# A nanobody on the helices of ribosomal protein uL29

The binder covered a largely helical surface of uL29, a large ribosomal subunit protein from Puniceicoccales. The surface took in the target's N-terminal end, a helical face rich in charged side chains, and a neighboring patch of leucines.

Target sequence: MNAKEVAELSLAEIEKKIRDTRHELLELRLRKKTGQLEKSHLLKELRRDVARLETFATSKKKEAVASA

Starting nanobody (VHH): DVQLVESGGGLVQPGGSLRLSCAASGRSFSLRNMGWFRQAPGKAREFVVAISSSGNTNDAVSLEGRFTISRDNAKNTVYLQINSLRPEDTAVYYCASSTLGLDGDLSDLEYVLYWGQGTLVTVSS

Predicted starting complex, target first:
């Protein structure tokens, strides 16, 4: 999924993706701690992508408030 | 954790066709990029084809379009249609999945997070 596709999601869908992605981030952190994650760049990229998703969610929340 | 289970491998004749399936368990199948790799005996694992969460596909140019990927998000399943089979297509075929991150490219092994156990395809005269 790319950033343009995220922009088309509802707030509820973005929040679900954030929860699922944070769960995966925890799993990768555990694999790194046990030496089972040789692709450490995936952890950094996933952390950055969670932050990007949070920004999308914040923007969606502001839009919802403004239109109420 | 995501688990990937391939099926549909077997013995086929040159020029034949075969359809492989990959059943995925775990979170968020519809949000993942999915793909197929293969590994012939004594060779490195190589990219075959991928499909994005949005349905865009990307295949290895050297395979001449003989390999087609599709996905069914309702069934958490990815398919590989292999046409015009050749003896050099003999390999173990692996299902692959990305992280839930953004903009990952499965044509690069470095972006694969989950692998299946593989299904053997044998093409013999």
């Amino acid at each position: 999924m790319n950033a343009k596709e995220v922009a088309e999601l509802s707030l509820a869908e973005i929040e679900k993706k954030i929860r699922d992605t944070r769960h995966e981030l925890l799993e990768l952190r555990l694999r790194k701690k046990t030496g089972q994650l040789e692709k450490s760049h995936l952890l950094k990229e996933l952390r950055r992508d969670v932050a990007r998703l949070e920004t999308f969610a914040t923007s969606k929340k502001k839009e919802a408030v403004a239109s109420a | 954790d995501v688990q990937l289970v391939e099926s549909g491998g077997g013995l086929v004749q040159p020029g034949g066709s075969l359809r492989l399936s990959c059943a995925a368990s775990g979170r968020s199948f519809s949000l993942r990029n999915m793909g197929w790799f293969r590994q012939a005996p004594g060779k490195a694992r190589e990219f075959v084809v991928a499909i994005s969460s949005s349905g865009n596909t990307n295949d290895a140019v050297s395979l001449e379009g003989r390999f087609t990927i599709s996905r069914d998000n309702a069934k958490n399943t990815v398919y590989l249609q292999i046409n015009s089979l050749r003896p050099e297509d003999t390999a173990v075929y692996y299902c692959a999945s990305s992280t839930l991150g953004l903009d990952g490219d499965l044509s690069d092994l470095e972006y694969v997070l989950y692998w299946g156990q593989g299904t053997l395809v044998t093409v013999s005269s």

Residues were numbered sequentially along each chain, without an antibody numbering scheme. All structures and rankings were computed, and none was confirmed by experiment.

At the start, the binder's CDR1 lay against target Asp20, His23 and Glu24, while CDR2 met target Met1 and Glu5. CDR3 stretched from the target's N-terminus across to its Lys39, His41 and Leu42. Each variant was built on the baseline, the best design up to that point, and compared with it.

## The charged helical face and its surroundings

S28P + R32T, both in CDR1, ranked lower than the starting design. Binder Ser28 had hydrogen-bonded to target Asp20, and binder Arg32 had formed a salt bridge with target Glu24. The variant could not be placed reliably on the target, so its contacts were unknown. Proline has no hydroxyl and threonine no charge, so the loss of either polar link could have been responsible.

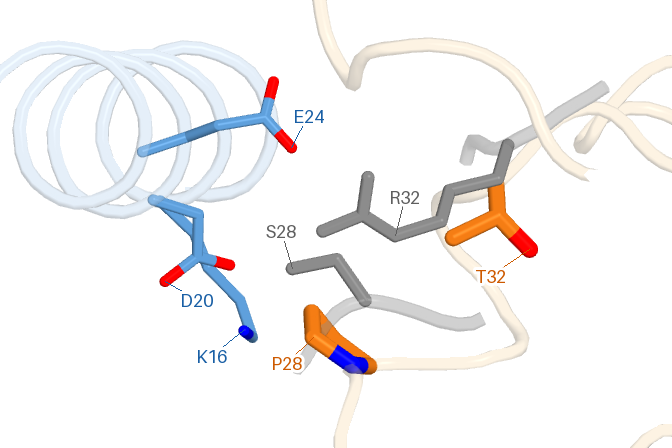
S28P + R32T near target Lys16, Asp20 and Glu24, with old side chains in gray, new ones in orange and target residues in blue. Throughout, dashed lines are the polar contacts of just the one model drawn; the discussion ignores those that don't recur across predictions.

S52T + G104D ranked higher and became the baseline. At CDR2 position 52, neither serine nor threonine kept a consistent contact with the target. In CDR3, Gly104 had none either, and its replacement Asp104 sat near target Glu45 and Asp49. Like charges would ordinarily repel, so the contacts did not explain the gain.

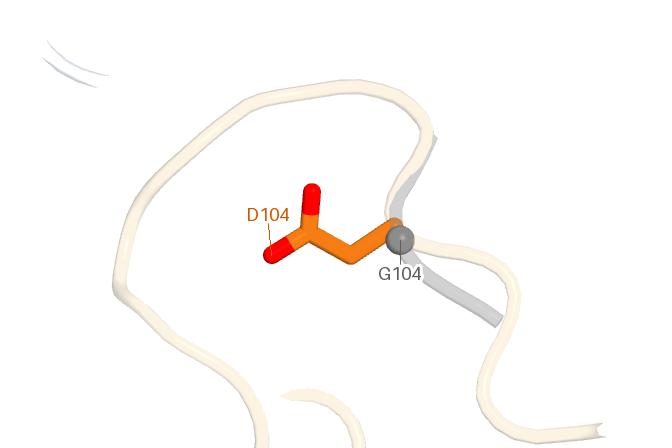
G104D, with no target residue close enough to be drawn.

L31Q + L100Y ranked far lower. In CDR1, Leu31 had brushed target Met1, Lys17 and Asp20, whereas Gln31 grazed only Lys17. In CDR3, Tyr100 reproduced the contacts of Leu100, hydrogen-bonding through its backbone to target Lys17 and Glu24 and resting against Asp20, Thr21 and Glu24. So little changed that the size of the drop was hard to explain. A less hydrophobic residue at 31 or a poorly fitting ring at 100 may have contributed.

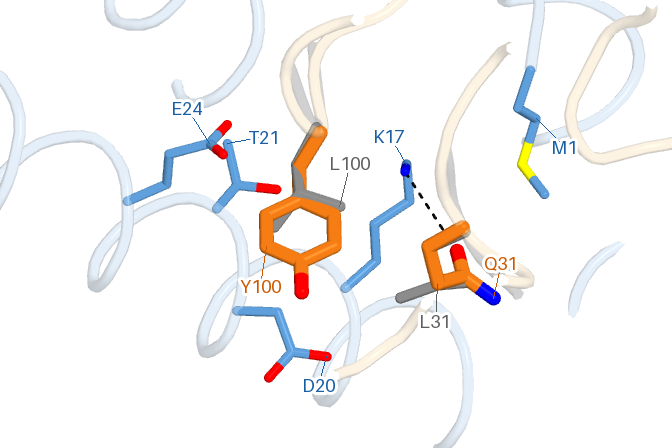
L31Q + L100Y beside target Met1, Lys17, Asp20, Thr21 and Glu24.

## CDR3 at the leucine patch

With T99V + Y111V, both in CDR3, the design ranked far below the baseline. Binder Thr99 had leaned on target Leu42, and Val99 leaned on Leu46 instead. Tyr111 had skimmed target Leu42 and Glu45, while the smaller valine reached only Leu42. Elsewhere, hydrogen bonds disappeared between the binder's Leu100 backbone and target Lys17, and between binder Asp103 and the target's Ala3 backbone. Binder Asp104 also no longer sat near Glu45. These scattered changes suggested that the loop had shifted.

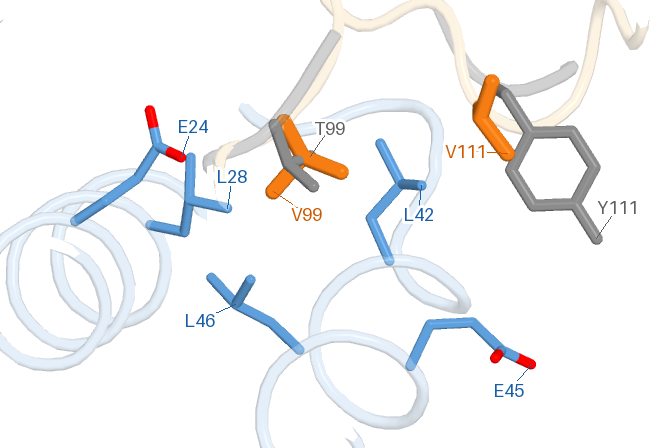
T99V + Y111V with target Glu24, Leu28, Leu42, Glu45 and Leu46.

## Around target Glu24

The CDR1 pair R27Y + R32S also ranked far lower. Binder Arg27 had only grazed target His23 in the baseline, while Arg32 supplied the salt bridge to Glu24. No dependable binding arrangement emerged for the variant. Removing both positive charges plausibly left the loop less suited to this acidic stretch.

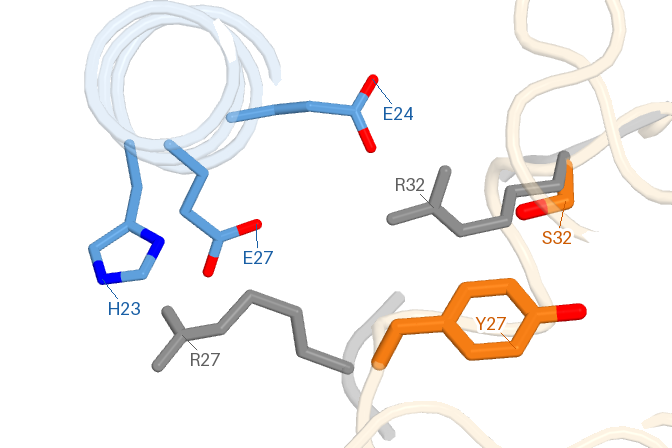
R27Y + R32S laid onto the earlier design's pose, near target His23, Glu24 and Glu27.

R32K + L100Q, in CDR1 and CDR3, ranked lower. Binder Lys32 preserved the salt bridge to target Glu24. Gln100 retained the leucine's contacts and added a side-chain hydrogen bond to target Lys17. Binder residues Ser28, Leu31 and Thr52 gained contacts with target Asp20, Lys17 and Glu5, respectively, although binder Leu113 came away from Leu42. The added contacts thus did not predict the ranking. Lysine may have been a poorer partner than arginine, with its broad charged group, or glutamine may have been too polar for a packed position.

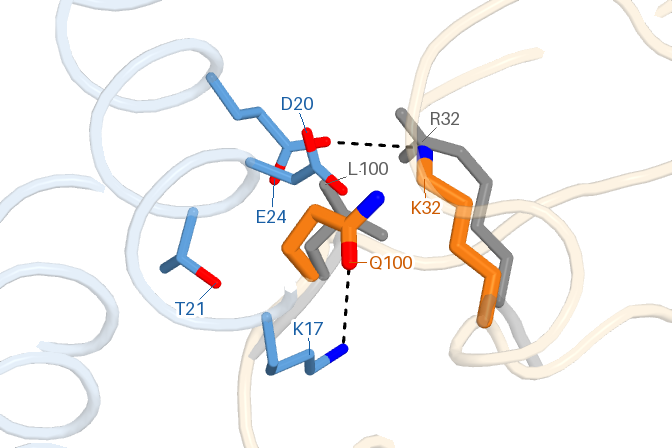
R32K + L100Q against target Lys17, Asp20, Thr21 and Glu24.

S53R + L100Y ranked much lower than the baseline. Ser53 in CDR2 had made glancing contact with target Met1 and Glu5, and Leu100 had nestled against Asp20, Thr21 and Glu24. The variant's position on the target was uncertain. Both replacements added bulk, and since Tyr100 had been accommodated earlier, albeit in a poorly ranked design, crowding by Arg53 was one possible cause.

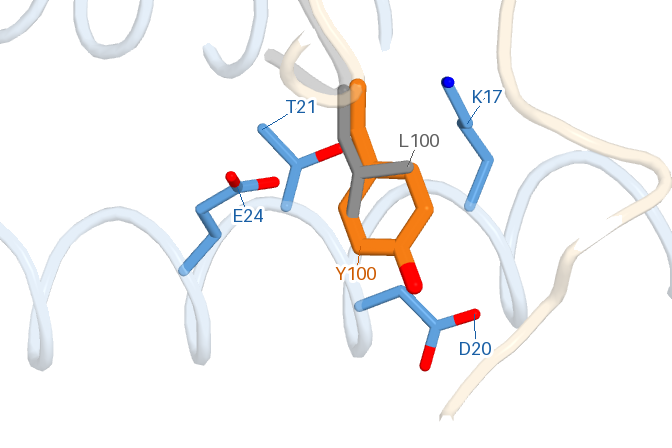
L100Y beside target Lys17, Asp20, Thr21 and Glu24.

## The target's N-terminal end and the CDR3 contacts

L31F + N33D, both in CDR1, ranked higher and was carried forward. Where Leu31 had made only light contact, Phe31 settled against target Met1, Lys16 and Lys17. Asp33 kept the asparagine's hydrogen bond to the Met1 backbone, though it brought a negative charge near target Glu5. Binder Ser28 also gained packing against Asp20, and Thr52 a hydrogen bond to Glu5. An aromatic ring can lie along the hydrocarbon stems of lysines, which offered a plausible explanation, but neither swap was tested alone.

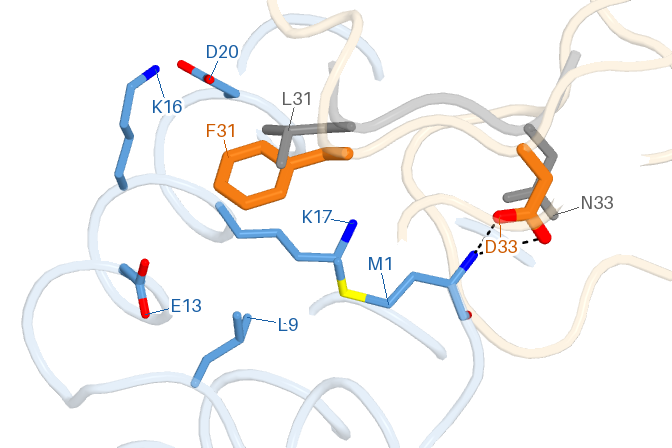
L31F + N33D among target Met1, Leu9, Glu13, Lys16, Lys17 and Asp20.

S54R + V112Y ranked far lower. Ser54 in CDR2 had lain against target Glu5, hydrogen-bonding to it through both backbone and side chain. Val112 in CDR3 had made a backbone hydrogen bond to target Lys39. The prediction gave no trustworthy placement for the variant, leaving open which of the larger side chains caused trouble.

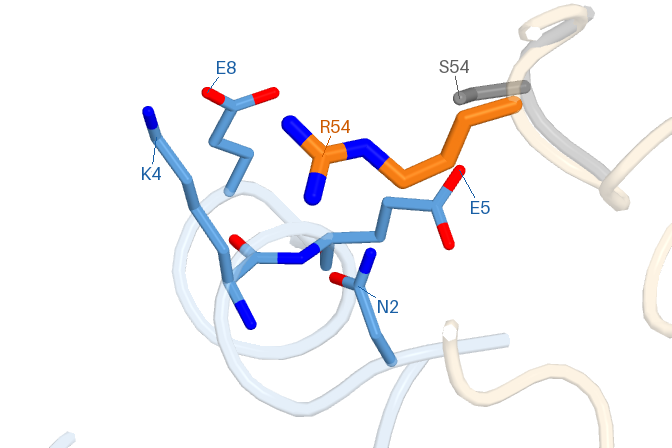
S54R laid onto the earlier design's pose, near target Asn2, Lys4, Glu5 and Glu8.

For R32S + G101D, the ranking was again far lower. The CDR1 swap removed the arginine that paired with target Glu24. In CDR3, Gly101 had sat lightly against target Met1, Lys17, Leu46 and Asp49. The variant's contacts could not be read with confidence, but an aspartate there would probably have been cramped and close to the like charge of Asp49.

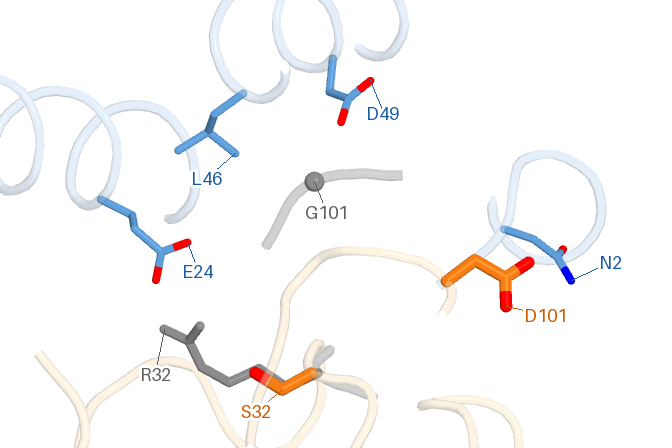
R32S + G101D laid onto the earlier design's pose, with target Asn2, Glu24, Leu46 and Asp49.

T99M + G101Q, both in CDR3, ranked far lower too. Met99 extended the threonine's contact with target Leu42 to Leu46, and Gln101 lay against and hydrogen-bonded to target Glu45. The backbone hydrogen bond of binder Glu110 moved from target His41 to Lys39, and binder Tyr114 gained a bond to Glu24. Binder Asp33 and Asp104 also lost their acidic neighbors. These mostly favorable-looking changes did not account for the drop, though a side chain at 101 may have displaced a loop that fitted better with glycine.

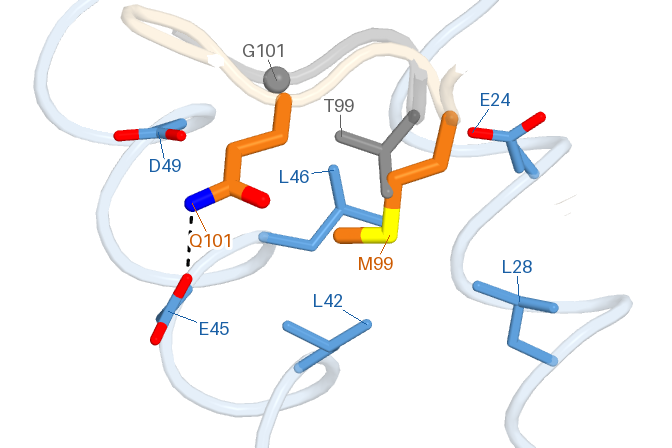
T99M + G101Q near target Leu42, Glu45, Leu46 and Asp49.

The CDR2 pair S54R + N56R ranked higher and became the baseline. Arg54 gave up the serine's hydrogen bonds to target Glu5 and instead lay across Met1, Glu5 and Leu9. Asn56 had hardly reached Glu5, but Arg56 formed a salt bridge with it. Binder Phe31 lost its contact with Met1, Asp103 lost its bond to the Ala3 backbone, and Asp33 was no longer near Glu5. Positive charge appeared to suit this acidic corner. Because S54R had also been in a much lower-ranked variant, the outcome evidently depended on the accompanying swap.

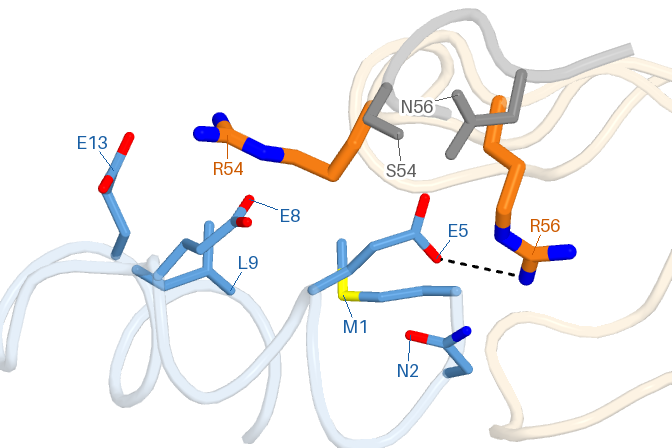
S54R + N56R beside target Met1, Asn2, Glu5, Glu8, Leu9 and Glu13.

## The Lys39 loop and the opposite rim

L109S + E110G, in CDR3, ranked about level with the baseline and was not kept. The backbones of Leu109 and Glu110 had hydrogen-bonded to target Lys39 and His41, respectively. Ser109 had no lasting contact, and Gly110 merely brushed Lys39 and Leu42. Binder Leu113 gained contact with target Glu24, while Arg27 lost its packing against His23. The lost hydrogen bonds seemed dispensable, or were offset elsewhere.

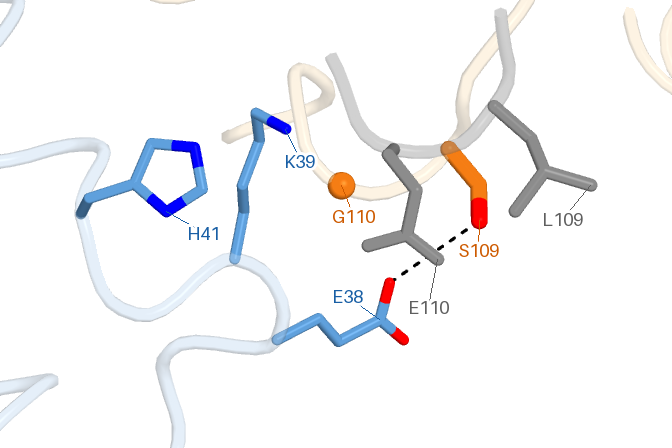
L109S + E110G near target Glu38, Lys39 and His41.

F31Q + S53I ranked far lower. Phe31 in CDR1 had rested on target Lys16 and Lys17, and Ser53 in CDR2 had just reached Met1. The variant found no convincing fit on the target. Glutamine may have covered the lysine stems poorly, or the branched isoleucine may have lacked room.

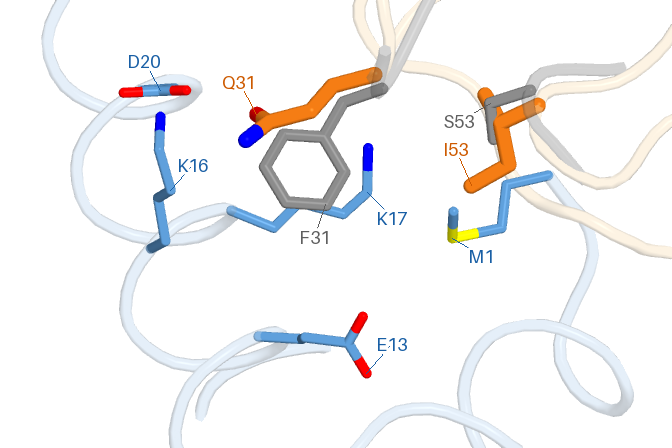
F31Q + S53I laid onto the earlier design's pose, with target Met1, Glu13, Lys16, Lys17 and Asp20.

A large fall in rank followed T52Y + E110P. Thr52 in CDR2 had touched and hydrogen-bonded to target Glu5, and the Glu110 backbone in CDR3 had bonded to target His41. The variant's placement was unresolved. Since the His41 bond had been lost before without a drop, tyrosine's bulk or proline's constraint on the backbone seemed a likelier cause.

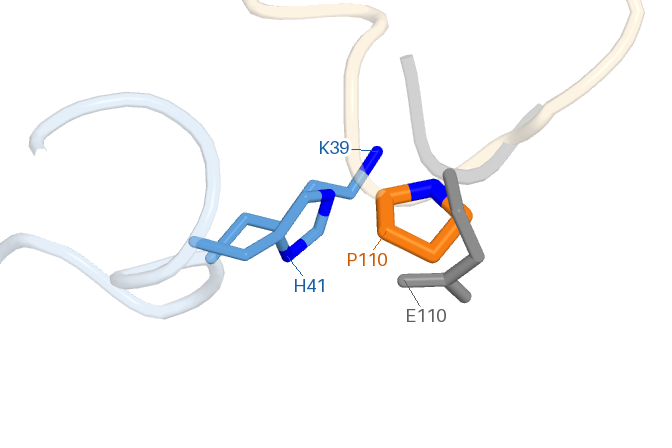
E110P laid onto the earlier design's pose, next to target Lys39 and His41.

S28Y + F31H, both in CDR1, ranked far beneath the baseline. Ser28 had sat against target Asp20 and hydrogen-bonded to it, while Phe31 covered Lys16 and Lys17. No reliable complex was predicted. Tyrosine may have been too large beside Asp20, and histidine's smaller, more polar ring may have been a poor substitute for phenylalanine.

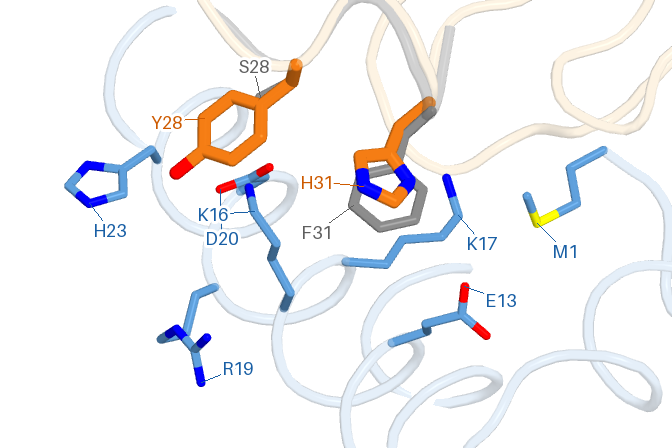
S28Y + F31H laid onto the earlier design's pose, near target Lys16, Lys17, Arg19, Asp20 and His23.

## The assembled interface

The best design carried S52T + G104D, L31F + N33D and S54R + N56R. It ranked far higher than the start, and its interface was predicted with confidence.

Final nanobody: DVQLVESGGGLVQPGGSLRLSCAASGRSFSFRDMGWFRQAPGKAREFVVAITSRGRTNDAVSLEGRFTISRDNAKNTVYLQINSLRPEDTAVYYCASSTLGLDDDLSDLEYVLYWGQGTLVTVSS

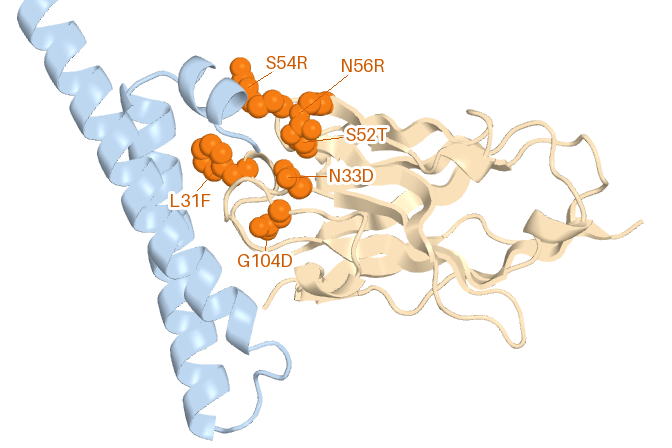
The whole final complex, with the target in pale blue, the binder in pale orange and side chains that differ from the start as orange spheres.

## What this target wanted from a binder

The predictions favored arginines facing the target's acidic residues: binder Arg32 at Glu24, Arg56 at Glu5 with Arg54 alongside, and Arg27 at Asp20. They also favored hydrophobic cover along the charged helix, with binder Phe31 on Lys16 and Lys17 and Leu100 against Asp20, Thr21 and Glu24. Small polar residues suited binder positions 28, 52, 53 and 99, and glycine suited 101. Every swap came in a pair, so these single-position preferences remained inferences.

Several contacts in the modelled interface were never varied. Binder Leu102 sat among target Met1, Val6, Asp49, Arg52 and Leu53, Asp103 paired with target Arg52 and the Met1 backbone, and Leu113 covered Leu28 and Leu42. Binder positions 109 and 110 looked more forgiving, at least of small residues.

The predictions argued against replacing Arg32 or Leu100, putting polar residues at 31, or adding bulk at 28, 52, 53, 99, 101 or 112. Extra contacts alone did not secure a higher rank, and a nearby like charge did not rule one out.